Mutating a minibinder against cyclic pyranopterin monophosphate synthase

The starting design is a helical minibinder of 76 residues that rests mainly its first two helices against cyclic pyranopterin monophosphate synthase from Aspergillaceae. All structures and outcomes here are computed predictions, untested by experiment.

Target sequence: MTQITEKPETKRVATAACTVSFSNARPWEILREGQTTHKGDVFSVARIAGIMAAKRTPDIVPLCHPGIGITGVEVSVELVEPAQNRDHGGMHVVASVSCFGRTGVEMEAMTATIGAALTVYDMLKAVDKGMVIESVRLLEKQGGKSGHWLTKGFDQMILPNPNGAFLL

Starting binder: SSERELFKILAMFATYVSKIPDKELKDRFYDFIAKLDDSDLEKASELLKKVEKAAKDGNLDIEKAEKYVKELLDKF

A model of the two together, with the target as the first chain:
């Protein structure tokens, strides 16, 4: 007997993030100039890939519950400027997944960031094979019996929006 | 599989959608994609193949991309 049938259907939200760090100057130069690759616009294609990955989570994480009623997926892919701890910049990926259901969507949010990040890598690998996908983590979850959870330092984060706001 | 081909068309189409100046229309497109299921993707296949043909023929500009997005959204 599964415990899920005794839980109320509620709104549940999870937010995850990761970073793609560039290993040379070419990816950042291409992206800051607004150039597309021959495979297309990196930002929009990675956003689509992340949305699709969230929906395919049970195919990757076999013990995850299939058929979650996802009601929304937001994926943001934003450029990160070069800095002391990231010499060539990178891209921040943030994904929020919502559902109305009996189980949380943490794994869907995590999978969305990974799918988007893999797509960033694929589209830029011709100029940078040394990119690193790193810091895959849950930032926030809401709903269900476990309630609201936030990662340490969440209050100080600036969440991205579709118009390119500051990134984590 | 044919599902994979439809997703490839959708990803290619997203490049053109990104250039649409109407922010609300773009937001509706991404919301539609987030809610799309396998049945809906199959229903959209005829339109997505028209989009692919237009792109291959060099006939997919921003104006046509807007038209195709509206047509896709109206279907659902």
């Amino acid at each position: 007997m599964t415990q899920i049938t005794e839980k109320p259907e509620t709104k549940r939200v999870a937010t995850a993030a990761c970073t793609v760090s560039f290993s040379n100057a070419r990816p950042w130069e291409i992206l800051r100039e607004g150039q597309t690759t021959h495979k297309g616009d990196v930002f929009s294609v990675a956003r689509i890939a992340g949305i699709m990955a969230a929906k395919r989570t049970p195919d990757i994480v076999p013990l995850c519950h299939p058929g979650i009623g996802i009601t929304g997926v937001e994926v943001s892919v934003e450029l990160v400027e070069p800095a002391q701890n990231r010499d060539h910049g990178g891209m921040h990926v943030v994904a929020s997944v919502s559902c109305f259901g009996r189980t949380g969507v943490e794994m869907e949010a995590m999978t969305a960031t990974i799918g988007a990040a893999l797509t960033v890598y694929d589209m830029l690998k011709a100029v940078d094979k040394g990119m690193v996908i790193e810091s895959v983590r849950l930032l926030e979850k809401q709903g269900g019996k476990s309630g609201h959870w936030l990662t340490k330092g969440f209050d100080q984060m600036i969440l991205p929006n579709p118009n390119g706001a500051f990134l984590l | 599989s044919s599902e994979r081909e439809l997703f490839k068309i959708l990803a290619m189409f997203a490049t053109y959608v990104s250039k649409i100046p109407d922010k609300e229309l773009k937001d509706r497109f991404y919301d539609f994609i987030a809610k799309l299921d396998d049945s809906d993707l199959e229903k959209a296949s005829e339109l997505l193949k028209k989009v692919e043909k237009a792109a291959k023929d060099g006939n997919l500009d921003i104006e046509k991309a807007e038209k195709y997005v509206k047509e896709l959204l109206d279907k659902f």

The binder's first helix runs from the target's Arg56 and Met52 to its Gly40–Asp41 loop, while the second lies across the target's Arg47, Ile48, Lys55 and Val73. Each variant is made from, and compared with, the best design so far, called the incumbent. Mutations are always in the binder.

1. Q: Binder Thr15 packs against target Gly40 and Asp41, hydrogen-bonding to the latter's backbone. How does Thr15→Arg affect recognition? A: Predicted recognition suffers greatly, and no reliable binding arrangement emerges. Arginine could pair with an aspartate, but is probably too long for a spot so close to the target's backbone.

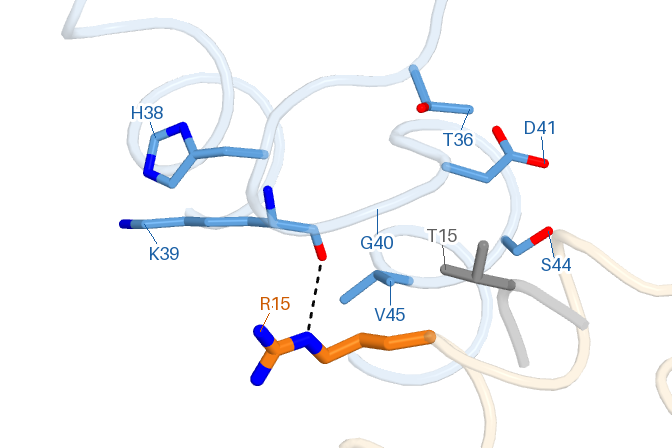
Thr15→Arg near target Gly40 and Asp41, with the old side chain gray, the new one orange and target residues blue. The close-ups each come from a single predicted structure, whose polar contacts are dashed; the discussion ignores those that don't recur across predictions.

2. Q: Binder Asp38 forms a salt bridge with target Arg56. Would Asp38→Glu tighten or loosen the grip? A: Neither, the prediction suggests. Glu38 keeps the charge but makes no lasting contact, so this bridge seems dispensable.

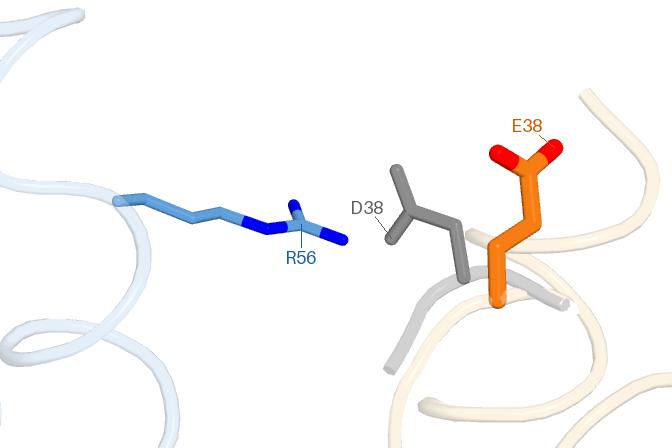
Asp38→Glu with target Arg56.

3. Q: Binder Ala11 grazes target Val45. Does the Ala11→Val variant lose affinity? A: Yes, predicted affinity falls. Val11 now packs against Val45, but its branched side chain may crowd the interface or suit the helix less well than alanine.

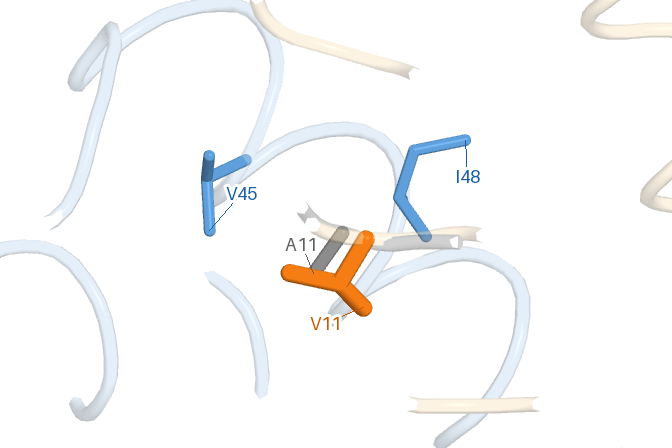
Ala11→Val with target Val45 and Ile48.

4. Q: Binder Glu3 forms a salt bridge with target Arg56, and Thr15 holds the Gly40–Asp41 loop. Does combining Glu3→Leu and Thr15→Asn hurt binding? A: Yes, modelled binding suffers badly. Leu3 loses contact, Asn15 merely skims the loop, and the binder shifts. Backbone hydrogen bonds from binder Ala14 to target Ser44 and from binder Ile33 to target Lys55 disappear. Losing threonine's close fit is a plausible cause, though this variant cannot separate the mutations.

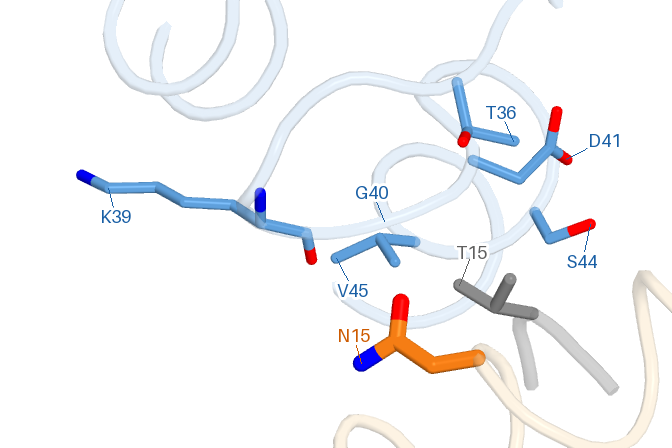
Thr15→Asn with target Lys39, Gly40, Asp41 and Val45.

5. Q: Binder Phe29 only brushes target Ile48. Were the binder to carry Phe29→Gln, how would it fare? A: Far worse than the incumbent, by prediction. Gln29 has no persistent target contact, and Ala14 loses its bond to target Ser44. The phenylalanine may support the binder's own core, keeping its helices in position.

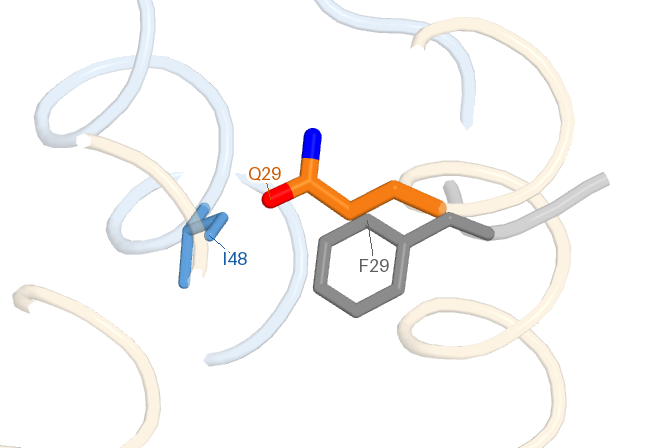
Phe29→Gln with target Ile48.

6. Q: Binder Glu3 pairs with target Arg56, and Ser18 lightly touches target Asp41 and Ser44. Would Glu3→Leu with Ser18→Asp improve on the incumbent? A: No, it is a lateral change in the model. Leu3 gives up the bridge. Asp18 hydrogen-bonds to Ser44 and forms a salt bridge with target Arg47, but sits near the like-charged Asp41. Binder Ala11 and Ala34 gain packing on target Ile48 and Gly72 respectively, while Thr15 loses its packing on Gly40. Gains and losses may cancel. Since Leu3 is tolerated here, Asn15 becomes the likelier culprit in variant 4.

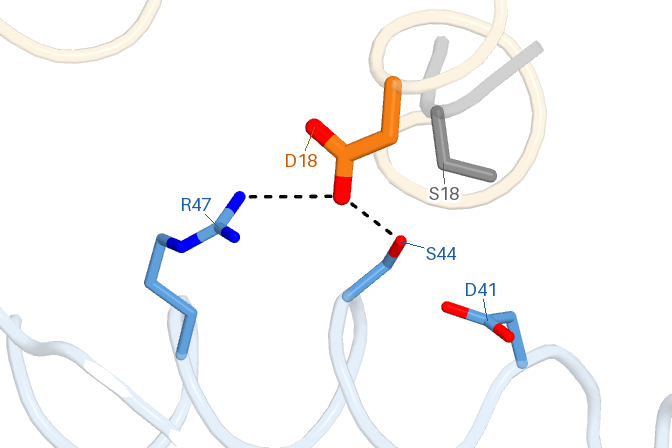
Ser18→Asp with target Asp41, Ser44 and Arg47.

7. Q: Binder Ile33 packs against target Ile48, and its backbone bonds to target Lys55. What does Ile33→Val do to recognition? A: Predicted recognition improves, and this variant becomes the incumbent. Val33 still packs against Ile48, although the Lys55 bond is absent from this model. The contacts do not explain the gain; perhaps a smaller branched side chain seats more easily.

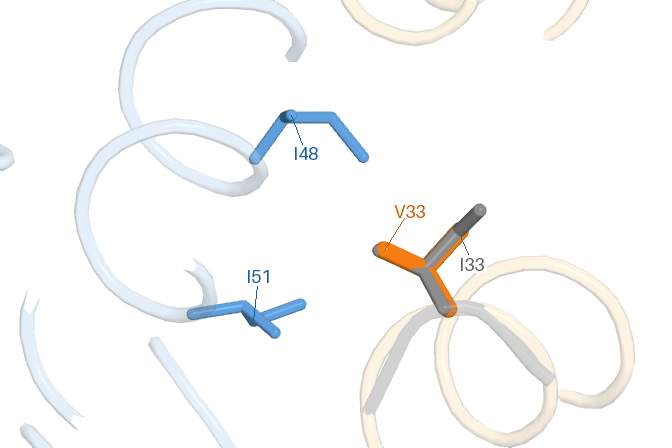
Ile33→Val with target Ile48 and Ile51.

8. Q: Binder Leu36, in a loop, bonds to target Lys55 through its backbone. Would Leu36→Met tighten or loosen the grip? A: Likely neither, as modelled, so leucine stays. Met36 keeps the bond and adds packing against target Met52. The backbone contact, which either residue supplies, may be what counts here.

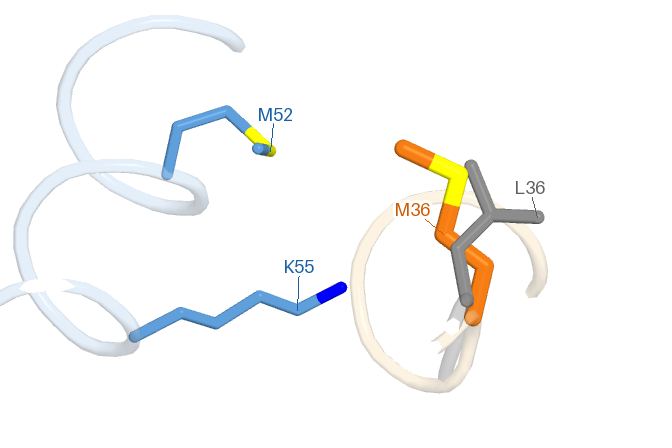
Leu36→Met with target Met52 and Lys55.

9. Q: Binder Ala14 packs against target Ser44 and Ile48, with a backbone bond to Ser44, and Val33 also meets Ile48. Does the variant with Ala14→Leu and Val33→Leu lose affinity? A: Yes, predicted affinity drops sharply, with no dependable placement on the target. Two larger side chains around Ile48 may overfill the space, though either could be responsible.

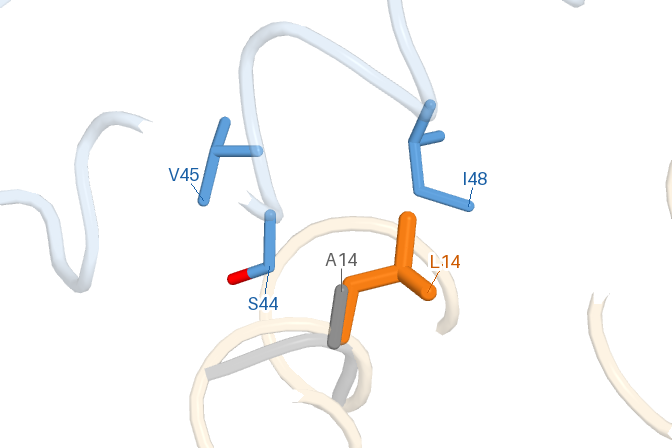
Ala14→Leu, overlaid on the earlier design's pose, with target Ser44, Val45 and Ile48.

10. Q: Binder Leu10 grazes target Ile48, which Ala14 contacts along with Ser44. Does pairing Leu10→Glu with Ala14→Gln hurt binding? A: Yes, computed binding suffers severely, and the model cannot settle on a complex. Both mutations bring polar groups toward a hydrophobic residue, and glutamine adds bulk; either could be costly.

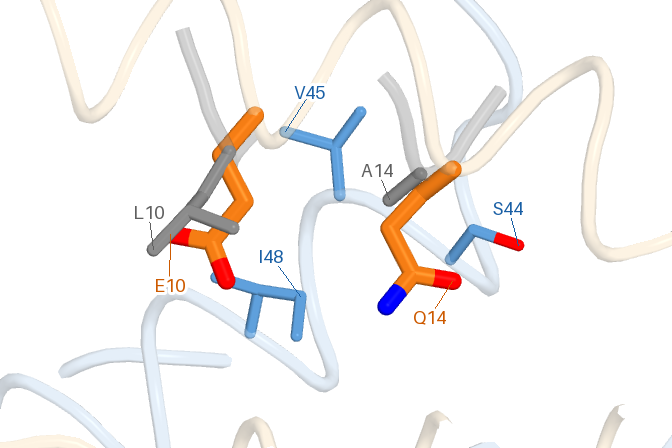
Ala14→Gln and Leu10→Glu with target Ser44, Val45 and Ile48.

11. Q: Binder Ala14 lies against target Ser44 and Ile48. With Ala14→His alone, how would the binder fare? A: It is predicted to do far worse than the incumbent, again without a trustworthy pose. This single mutation suggests that position 14 has little room, which would also account for the leucine and glutamine variants.

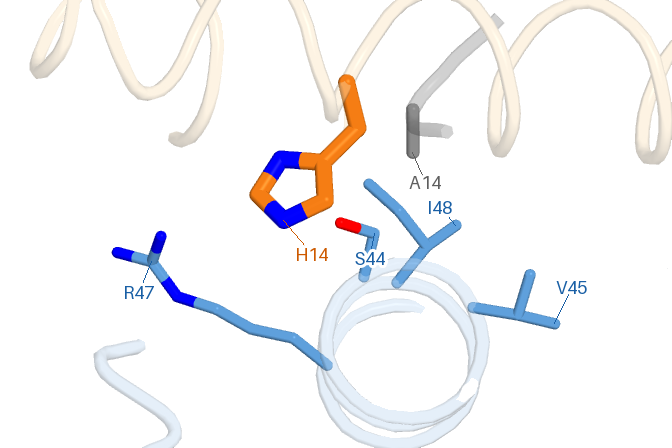
Ala14→His with target Ser44, Val45, Arg47 and Ile48.

12. Q: Binder Phe7 packs against target Met52. Would swapping the incumbent for the Phe7→Val variant be an advance? A: Yes, a predicted improvement, and Val7 joins Val33 in the incumbent. Valine keeps the Met52 contact, so the ring appears unnecessary. A compact hydrophobic group may fit more comfortably, though the contacts alone give no reason.

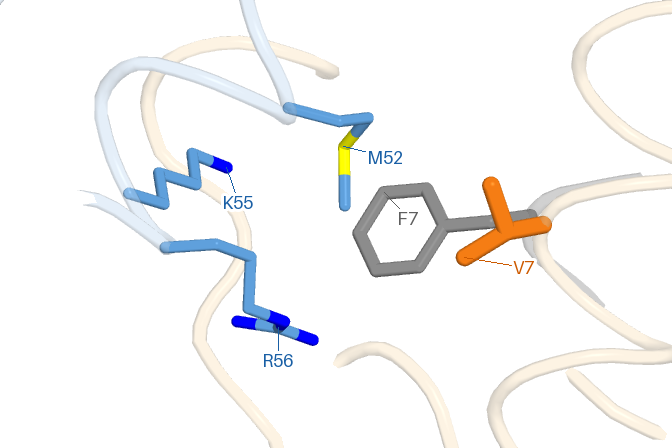
Phe7→Val with target Met52, Lys55 and Arg56.

13. Q: Binder Ala34 packs against target Val73 and bonds through its backbone to target Lys55, while Lys35 brushes target Lys55 and Thr71. How do Ala34→Tyr and Lys35→Glu together affect recognition? A: Predicted recognition suffers heavily. Tyr34 keeps the Lys55 bond, packs along target Ile70 through Val73 and hydrogen-bonds to the Thr71 backbone; Glu35 only skims Lys55. The added contacts leave the decline unexplained, and either the ring's bulk or the charge reversal might be at fault.

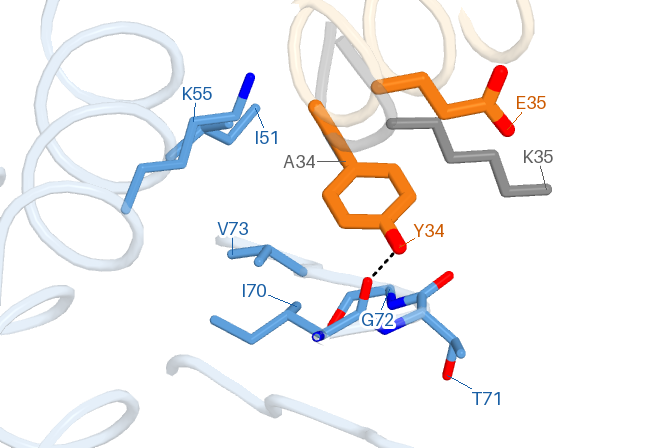
Ala34→Tyr and Lys35→Glu with target Lys55 and Ile70 through Val73.

14. Q: Binder Phe32 has no regular target contact, and Ala34 meets target Val73 and Lys55. Would Phe32→Leu with Ala34→Val tighten or loosen the grip? A: Tighten it, by prediction, and both mutations enter the incumbent. Leu32 stays off the target, while Val34 keeps the Lys55 bond and packs against target Ile51, Gly72 and Val73. The gain comes despite binder Asp31 now lying near the like-charged target Glu74. Valine plausibly fills a small hydrophobic hollow, but Leu32 could contribute from within the binder.

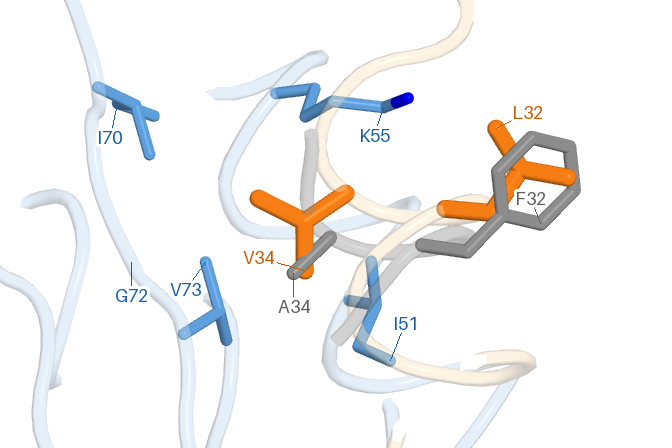
Ala34→Val and Phe32→Leu with target Ile51, Lys55, Gly72 and Val73.

15. Q: In the incumbent, Val33 packs against target Ile48 and again shows its backbone bond to target Lys55. Does the Val33→Leu variant lose affinity? A: Yes, modelled affinity declines. Leu33 keeps the bond but loses the Ile48 packing, and binder Val7 no longer packs against target Met52. With isoleucine also trailing valine, this site seems to prefer the smaller side chain.

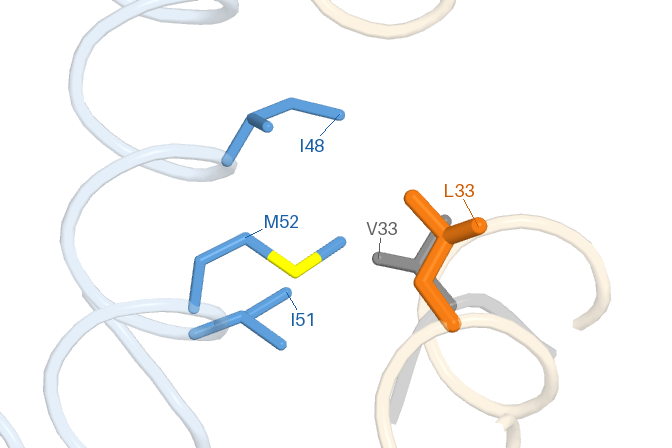
Val33→Leu with target Ile48, Ile51 and Met52.

The best design overall is variant 14, carrying Phe7→Val, Phe32→Leu, Ile33→Val and Ala34→Val. It is predicted to bind far better than the start, with a confidently modelled interface.

Final binder: SSERELVKILAMFATYVSKIPDKELKDRFYDLVVKLDDSDLEKASELLKKVEKAAKDGNLDIEKAEKYVKELLDKF

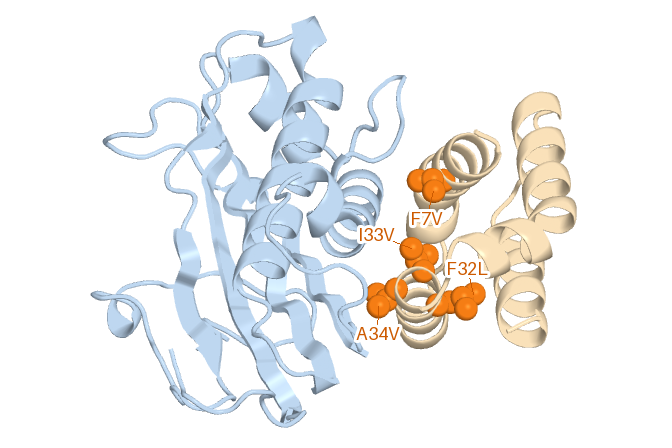
The final complex, with the target pale blue, the binder pale orange and side chains that differ from the start as orange spheres.

Against this target, the predictions favor compact hydrophobic side chains: valine at binder position 7 against Met52, at 33 against Ile48, and at 34, tested only alongside Leu32, against Ile51, Gly72 and Val73. They favor keeping Ala14 against Ser44 and Ile48, and Thr15 on the Gly40–Asp41 loop. Binder Tyr30, never varied, covers target Arg47, Ile48 and Ile51, while the backbones of binder residues 33, 34 and 36 hold target Lys55. The salt bridges to target Arg56 look individually negotiable.

The predictions argue against enlarging binder Ala11 or Ala14, replacing Thr15 with arginine or probably asparagine, making Phe29 polar, placing leucine at 33, or combining Tyr34 with Glu35. A close fit appears to matter more than extra contacts.